How does a small helical protein grip a surface where oily and charged groups lie side by side? This site on 6-carboxy-5,6,7,8-tetrahydropterin synthase is built from strands and loops that mix nonpolar side chains with acids, bases and hydrogen-bonding groups. Covering the nonpolar parts is favourable, but burying a polar group without a partner has a cost.

The target sequence is: MVKIKKNYKITSFLNASFTINYKRETDHKRANTFEIVCFISTNEKFIPFSDFENAIEKVIKPLSNKYLNDLPQFESKFFSTEMLSEYLATEISKELKIIKSKLHRIEVSEDPIRTVCLEVK

The starting design, a 67-residue minibinder, is: SVMEELRKVAKDEIDARRLMMFYNQLFNKWLDTGSIEKVKELLDKFLTDEKKKKVVLKLVLEKIAAQ

A model of the two together, with the target as the first chain:
């Protein structure tokens, strides 16, 4: 008898811009496409993929095509992919909880060779 | 649009979105350096498919020219 543990992997994309360092006018706004991968489990016996996708999209959509540094949740001297990743982990966890589901890990990439990986407890 | 052009050479929608990621990072490289040669060097690190490289580079150069 095989014991099976199901986790779901959902890939999403966020187009947004940001400036890493607010010092001096030499810094440029940078356009980024972030690849966001969420690893999810659920207490529901049957749940469609679209429920996970909709929960994630609720968090991503307000950020889409925005200059992230201007948003109140990111208003600080520093913006980084790590800060974005922590915000996404927190807010996506809140949305998934509504559908009796849990975010275990999030991966946020700004290019193919560098990824921020957060384990969520 | 850039996404429409990328979809023409992409395997699927995920691939197209990854090409959009590469396009943005290549343009950021030009913003940082002013160097087309460094853009081409980074392009070669991102992609091996010659058709995809040609399309992505074309779109980056068009965006640079539009500045």
């Amino acid at each position: 008898m095989v014991k099976i543990k199901k986790n779901y992997k959902i890939t999403s994309f966020l187009n947004a811009s940001f400036t890493i360092n607010y010092k001096r006018e030499t810094d440029h706004k940078r356009a980024n496409t972030f690849e966001i991968v969420c690893f999810i489990s659920t207490n529901e016996k049957f749940i469609p993929f679209s429920d996970f996708e909709n929960a994630i999209e609720k968090v991503i959509k307000p950020l889409s095509n925005k200059y992230l540094n201007d948003l109140p949740q990111f208003e600080s001297k520093f913006f980084s992919t790590e800060m974005l990743s922590e915000y996404l982990a927190t807010e996506i966890s809140k949305e998934l909880k509504i559908i009796k589901s849990k975010l275990h890990r999030i991966e946020v990439s700004e290019d193919p060779i560098r990824t921020v990986c957060l384990e969520v407890k | 649009s850039v996404m429409e052009e990328l979809r023409k050479v992409a395997k699927d929608e995920i691939d197209a979105r990854r090409l959009m990621m590469f396009y943005n990072q290549l343009f950021n490289k030009w913003l940082d350096t002013g160097s087309i040669e460094k853009v081409k060097e980074l392009l070669d690190k991102f992609l091996t498919d010659e058709k995809k490289k040609k399309v992505v580079l074309k779109l980056v150069l068009e965006k640079i020219a539009a500045q």

Every structure and every effect on binding here is computed, not measured. Each round makes one substitution in the binder and compares it with the baseline, the best design so far.

## Round 1: Leu31 to Glu

Problem: True or false: changing Leu31 to Glu, in the binder's second helix, weakens predicted binding.

Solution: True. An acid replaces a nonpolar side chain, and charge is generally harder to bury. Neither the start nor this variant is placed reliably on the target, however, so no particular contact can be blamed.

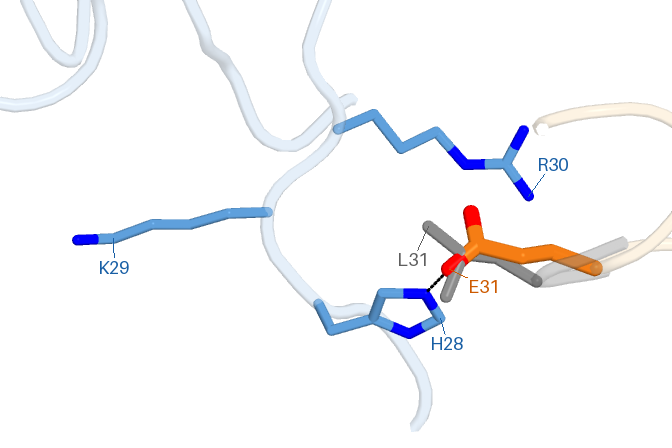
Binder Leu31 to Glu, with the old side chain in gray, the new one in orange, and target His28, Lys29 and Arg30 in blue. In every panel, a dashed line is a polar contact in that particular model; the discussion ignores those that don't recur across predictions.

## Round 2: Asn28 to Ile

Problem: What is the call on Asn28 to Ile: keep, cut, or indifferent?

Solution: Cut; predicted binding worsens. This second-helix position loses an amide that can both donate and accept hydrogen bonds. That may matter, though neither model is firm enough to show a partner.

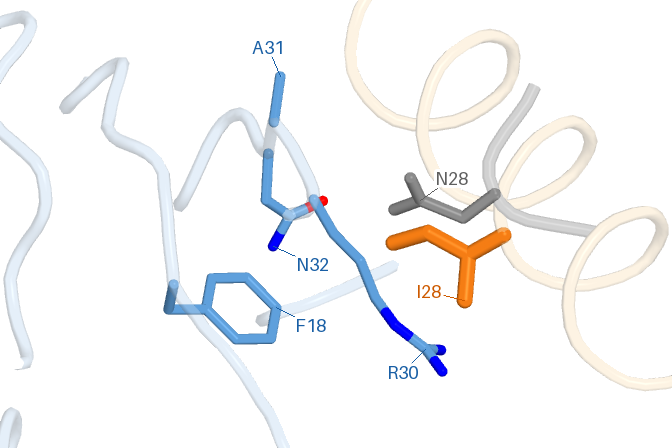
Binder Asn28 to Ile, with target Phe18, Arg30, Ala31 and Asn32.

## Round 3: Met21 to His

Problem: Would Met21 to His make modelled binding weaker or stronger?

Solution: Weaker, most likely. Midway along the second helix, a flexible nonpolar chain becomes a rigid polar ring. The ring may mould less well to a surface, but the docking is too uncertain to confirm it.

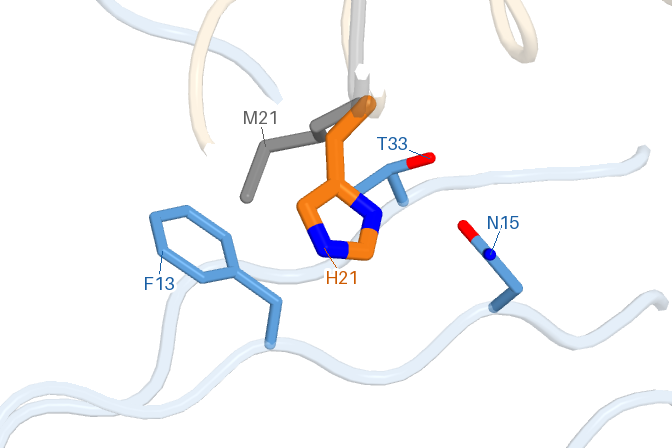
Binder Met21 to His, with the old binder laid onto the new pose beside target Phe13, Asn15 and Thr33.

## Round 4: Asp32 to Trp

Problem: What is the verdict on Asp32 to Trp: tighter, looser, or the same predicted binding?

Solution: Looser. Late in the second helix, a small acid gives way to a bulky aromatic. Without trustworthy contacts, the lost charge cannot be separated from the added size.

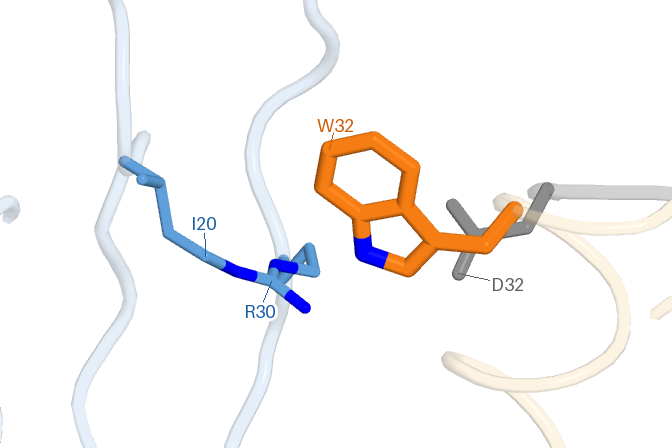
Binder Asp32 to Trp, with target Ile20 and Arg30.

## Round 5: Phe22 to Gln

Problem: Should I expect Phe22 to Gln to leave binding intact, or change it?

Solution: Expect a change for the worse. Glutamine offers less nonpolar surface in the middle of the second helix. This is a possible cause only, since neither design settles into a dependable position.

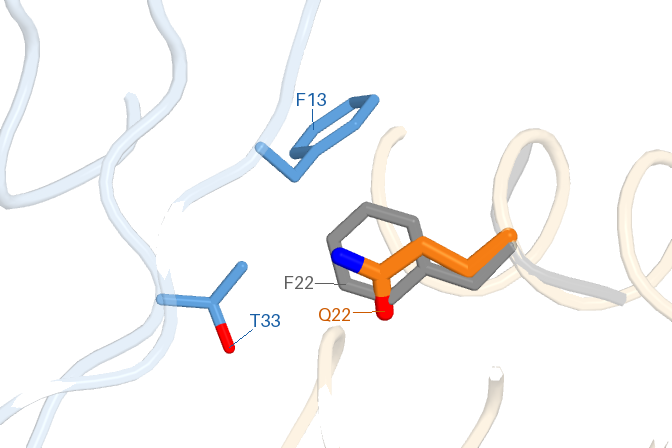
Binder Phe22 to Gln, with the old binder laid onto the new pose beside target Phe13 and Thr33.

## Round 6: Asn28 to Leu

Problem: Does Asn28 to Leu favour predicted binding or disfavour it?

Solution: It disfavours it. Leucine suits a helix better than isoleucine does, yet both lose to asparagine. The contacts are unresolved, but the shared loss of polarity seems a likelier cause than side-chain shape.

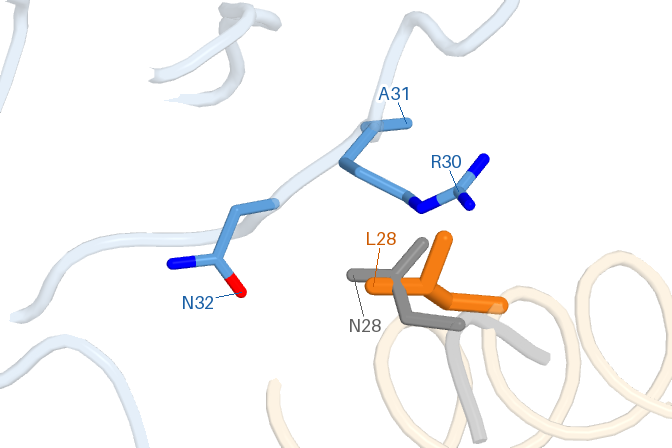
Binder Asn28 to Leu, with target Arg30, Ala31 and Asn32.

## Round 7: Asp32 to Glu

Problem: True or false: the Asp32 to Glu variant is predicted to bind less tightly than the baseline.

Solution: True. Glutamate keeps the negative charge and carries it one carbon further out. Charge alone therefore seems insufficient here, although no reliable geometry shows why length should matter.

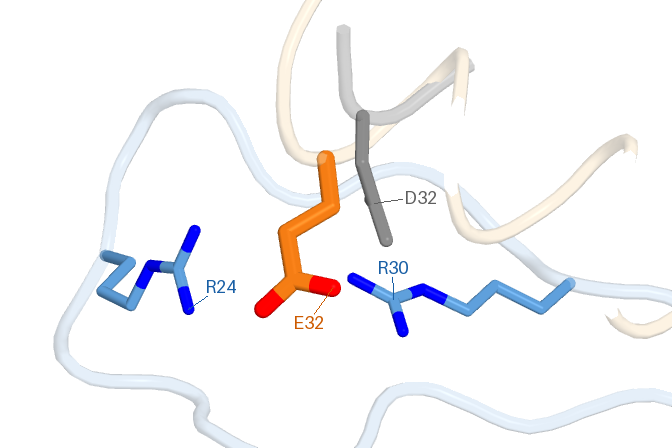
Binder Asp32 to Glu, with target Arg24 and Arg30.

## Round 8: Gln25 to Lys

Problem: Keep, cut, or indifferent: which fits Gln25 to Lys?

Solution: Indifferent; predicted binding is about flat, and the start remains the baseline. One long polar side chain replaces another on the second helix. The added positive charge brings no evident benefit, and the binder's placement stays uncertain.

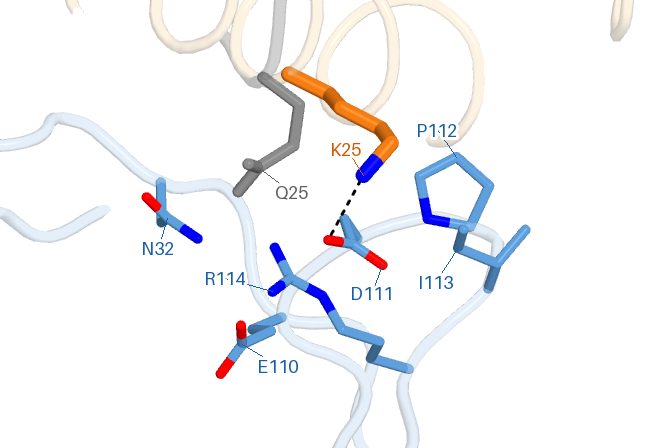
Binder Gln25 to Lys, with target Asn32 and the stretch from Glu110 to Arg114.

## Round 9: Arg18 to Thr

Problem: Would Arg18 to Thr be expected to weaken binding or strengthen it?

Solution: Weaken it, most likely. Early in the second helix, threonine gives up arginine's reach and positive charge, and it is also a poorer helix former. The tentative models cannot distinguish these causes.

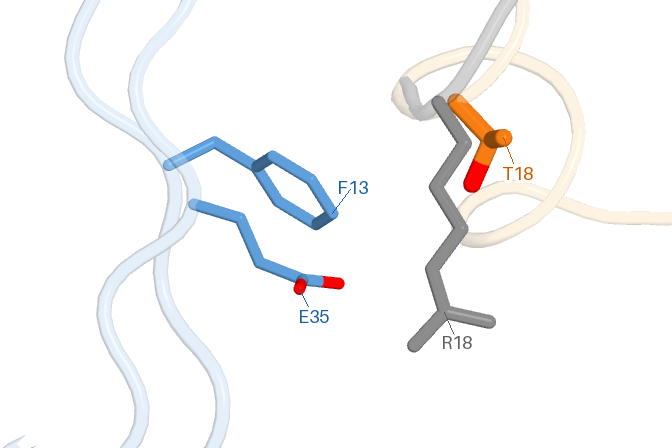
Binder Arg18 to Thr, with target Phe13 and Glu35.

## Round 10: Asp32 to Tyr

Problem: Is computed binding tighter, looser, or the same with Asp32 to Tyr?

Solution: Looser. Like tryptophan, tyrosine puts a large neutral ring in place of a compact acid. Its hydroxyl apparently does not compensate, though there are no secure contacts to check.

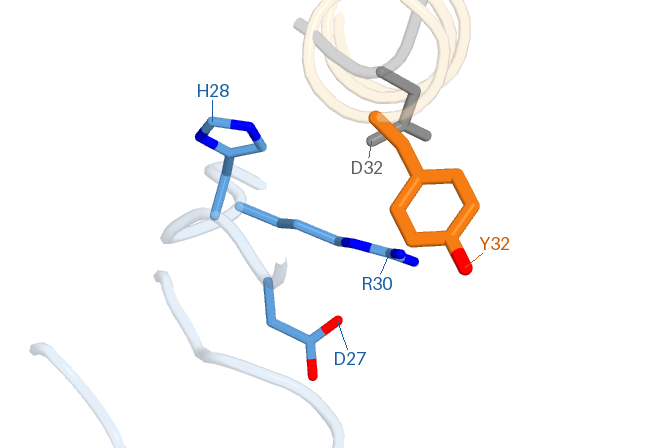
Binder Asp32 to Tyr, with target Asp27, His28 and Arg30.

## Round 11: Ile14 to Ser

Problem: Should I expect Ile14 to Ser to preserve binding, or alter it?

Solution: Expect it to stay roughly intact. Shrinking this nonpolar side chain near the beginning of the second helix makes little difference, and the baseline keeps isoleucine. With neither design convincingly docked, this is only weak evidence that the position is tolerant.

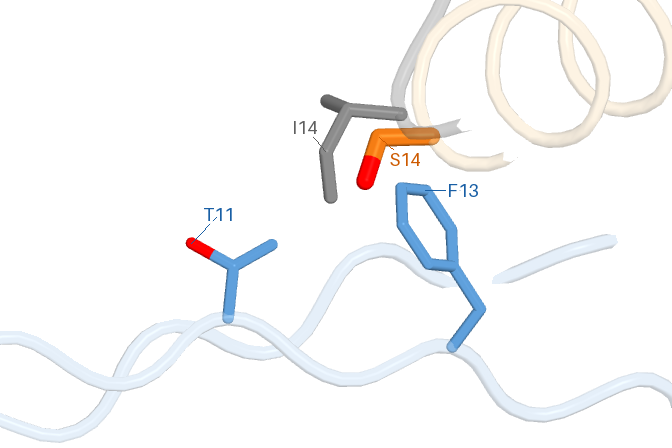
Binder Ile14 to Ser, with target Thr11 and Phe13.

## Round 12: Leu31 to Lys

Problem: Does Leu31 to Lys help modelled binding or hinder it?

Solution: It hinders it. Both a positive and a negative side chain now fare worse than leucine. That suggests a preference for nonpolar character, even though the models establish no partner.

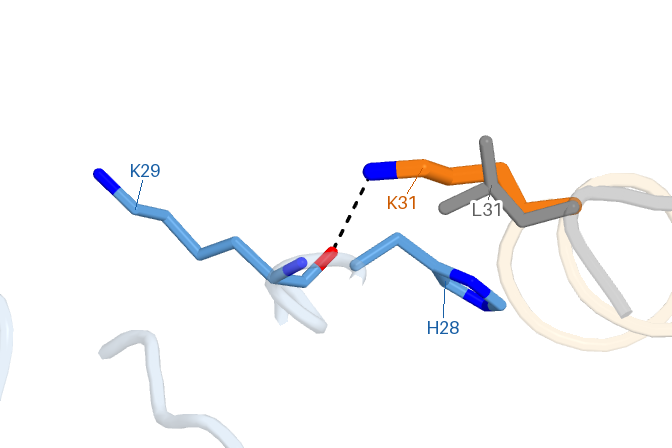
Binder Leu31 to Lys, with target His28 and Lys29.

## Round 13: Asn24 to Leu

Problem: True or false: Asn24 to Leu loosens predicted binding.

Solution: True. Leucine branches at the same point as asparagine, but its side chain cannot form hydrogen bonds. This central second-helix position may need a polar group, an inference the uncertain docking cannot test.

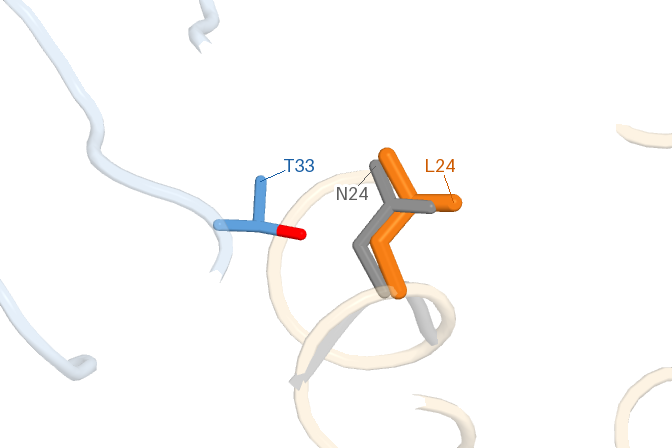
Binder Asn24 to Leu, with the old binder laid onto the new pose beside target Thr33.

## Round 14: Asn24 to Val

Problem: What is the call on Asn24 to Val: keep, cut, or indifferent?

Solution: Cut; computed binding worsens. The contacts are again unclear, but nonpolar replacements of two sizes both lose, which points toward the missing amide.

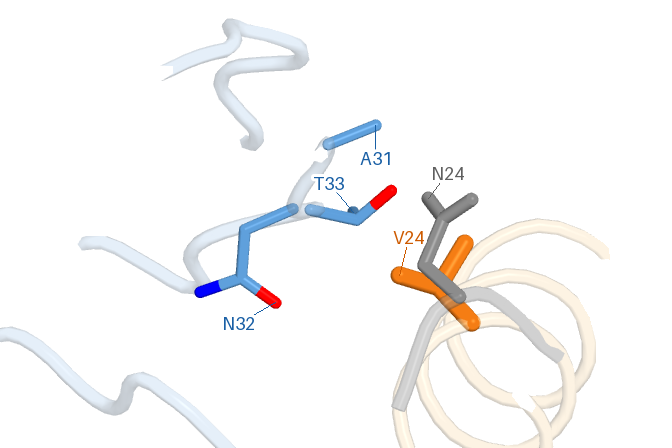
Binder Asn24 to Val, with target Ala31, Asn32 and Thr33.

## Round 15: Asp32 to Pro

Problem: Would Asp32 to Pro give weaker or stronger predicted binding than the baseline?

Solution: Weaker, most likely. Proline removes the charge and lacks the backbone hydrogen that helps hold a helix together. Either could contribute, and no dependable model of the complex decides between them.

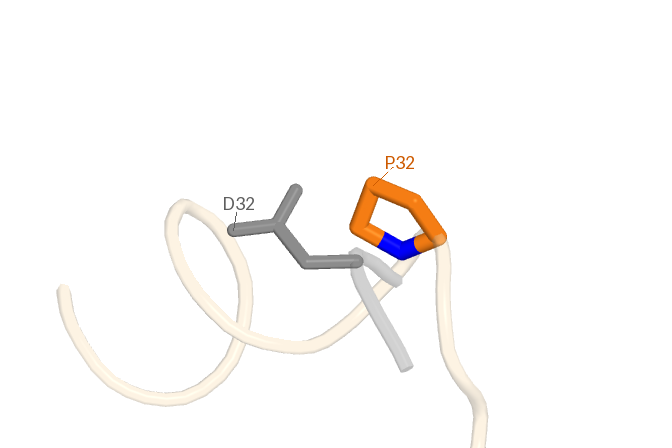
Binder Asp32 to Pro, with the old binder laid onto the new pose and no target residue near enough to draw.

## Round 16: Gln25 to Ser

Problem: What is the verdict on Gln25 to Ser: tighter, looser, or the same predicted binding?

Solution: Tighter, and this variant becomes the baseline. With glutamine the binder has no reliable placement; with serine it has one, and binder Ser25 forms a hydrogen bond to target Asp111.

Serine holds its hydroxyl close to the backbone, so it plausibly satisfies the target's acid while letting the helix lie near the surface. Glutamine and lysine can also donate hydrogen bonds, but both may be too long for this space. That would explain why lysine brings no gain despite a charge that complements aspartate.

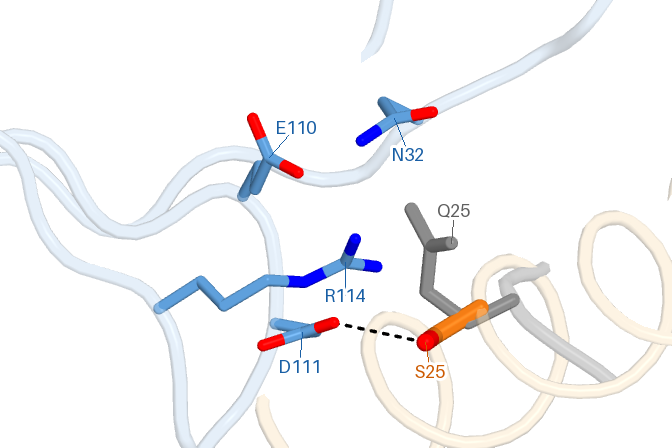
Binder Gln25 to Ser, with target Asn32, Glu110, Asp111 and Arg114.

## Round 17: Phe22 to Val

Problem: With Ser25 in the baseline, should I expect Phe22 to Val to leave binding intact, or change it?

Solution: Expect a large change for the better; Val22 joins Ser25 in the baseline. Both phenylalanine and valine rest against Pro112 in a target loop, so the partner is unchanged. The new contact appears next door, where binder Met21 now lies against target Ser109.

A reasonable inference is that valine preserves the nonpolar match to proline while its smaller size lets the neighbouring methionine settle in. Glutamine, which loses on the starting design, is also smaller than phenylalanine but is polar, so trimming bulk alone is probably not enough.

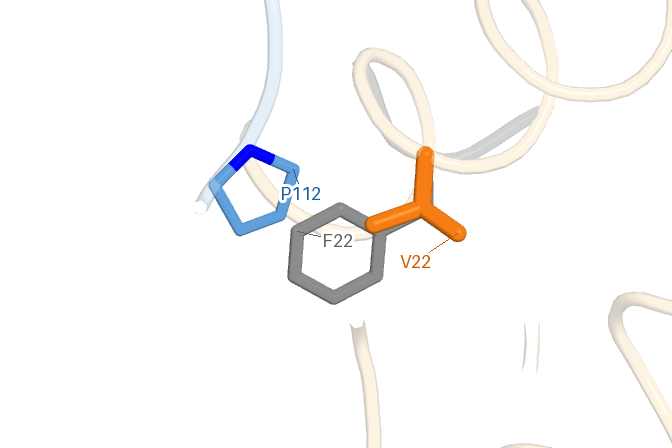
Binder Phe22 to Val, with target Pro112.

## Round 18: Met21 to Tyr

Problem: Does Met21 to Tyr favour predicted binding or disfavour it?

Solution: It strongly disfavours it, and methionine stays. In the baseline, binder Met21 nestles among target Thr33, Ser109, Glu110, Asp111 and Pro112. With tyrosine, the binder can no longer be placed with confidence.

Methionine's unbranched chain can bend to follow an uneven surface, while a rigid ring probably cannot fit the same space. The earlier loss with histidine agrees with this reading.

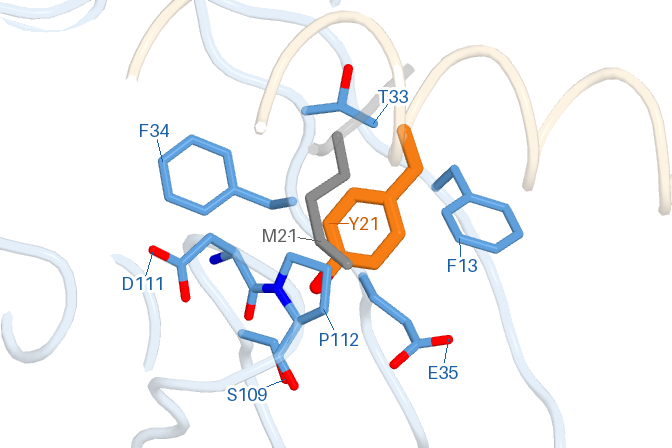
Binder Met21 to Tyr, with target Phe13, Thr33, Phe34, Glu35, Ser109, Asp111 and Pro112.

## Round 19: Asp32 to Gln

Problem: True or false: the Asp32 to Gln variant is predicted to bind less tightly than the baseline.

Solution: True, by a wide margin, so aspartate stays. Binder Asp32 forms a salt bridge with target Arg30, whereas neutral glutamine loses that pairing and only grazes target His28.

The lost charge pair is the likely cause, and it fits the losses with tryptophan, tyrosine and proline on the starting design. Glutamate also loses there despite keeping the charge, so aspartate's shorter reach probably matters as well.

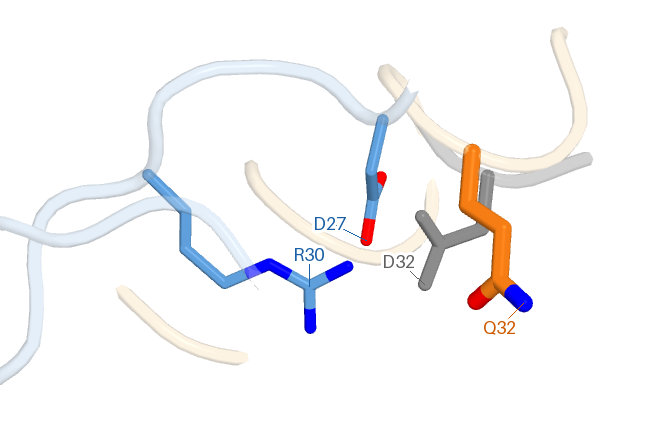
Binder Asp32 to Gln, with target Asp27 and Arg30.

## What the target wants

The best design overall carries Gln25 to Ser and Phe22 to Val. It is predicted to bind far better than the start, and its interface is modelled with confidence.

Its sequence is: SVMEELRKVAKDEIDARRLMMVYNSLFNKWLDTGSIEKVKELLDKFLTDEKKKKVVLKLVLEKIAAQ

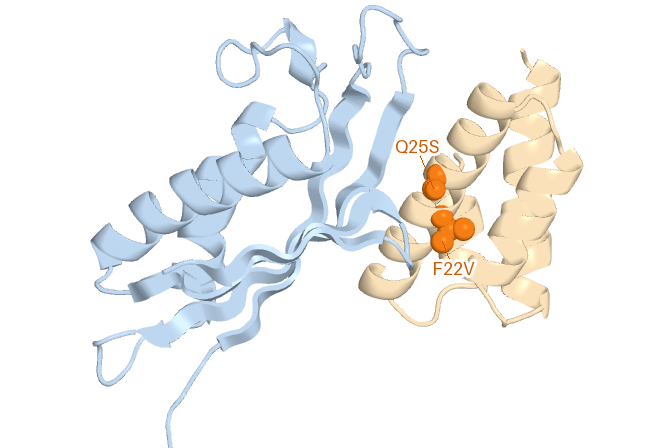
The whole final complex, with the target in pale blue, the binder in pale orange, and the substituted side chains Val22 and Ser25 as orange spheres.

The predictions favour a binder that lays its second helix against the target's strands and neighbouring loops, with compact or flexible side chains at the centre. Binder Met21 fits against target Thr33 and the stretch from Ser109 to Pro112. Beside it, position 22 does best with small, nonpolar valine on target Pro112, and position 25 with serine's short hydroxyl at target Asp111. From the third helix, binder Lys45 touches target Ile113, and binder Phe46 covers target Asp111, Pro112 and Ile113, though neither position is varied.

Further along the second helix, the predictions favour short polar side chains with specific partners. Binder Asn24 sits against target Ala31 and hydrogen-bonds to target Thr33. Binder Asn28 leans on target Arg30 and hydrogen-bonds to target Asn32 and the backbone of target Ala31. These bonds offer a likely reason why nonpolar replacements lose at both positions. Binder Leu31 supplies a nonpolar surface for target His28, and binder Asp32 supplies a short acid for target Arg30.

At the other end of that helix, binder Ile14, Arg17 and Arg18 gather on target Phe13, and Arg18 also forms a salt bridge with target Glu35. Arginine suits this spot because it has a hydrocarbon stem for the ring and a charged tip for the acid. Position 14 may be more forgiving.

The predictions argue against rings at binder position 21, a bulky or polar residue at 22, long side chains at 25, nonpolar replacements at 24 and 28, charge at 31, and giving up Arg18 or Asp32. Many of these cautions come from comparisons between uncertainly docked designs, so the best-supported preferences are Met21, Val22, Ser25 and Asp32.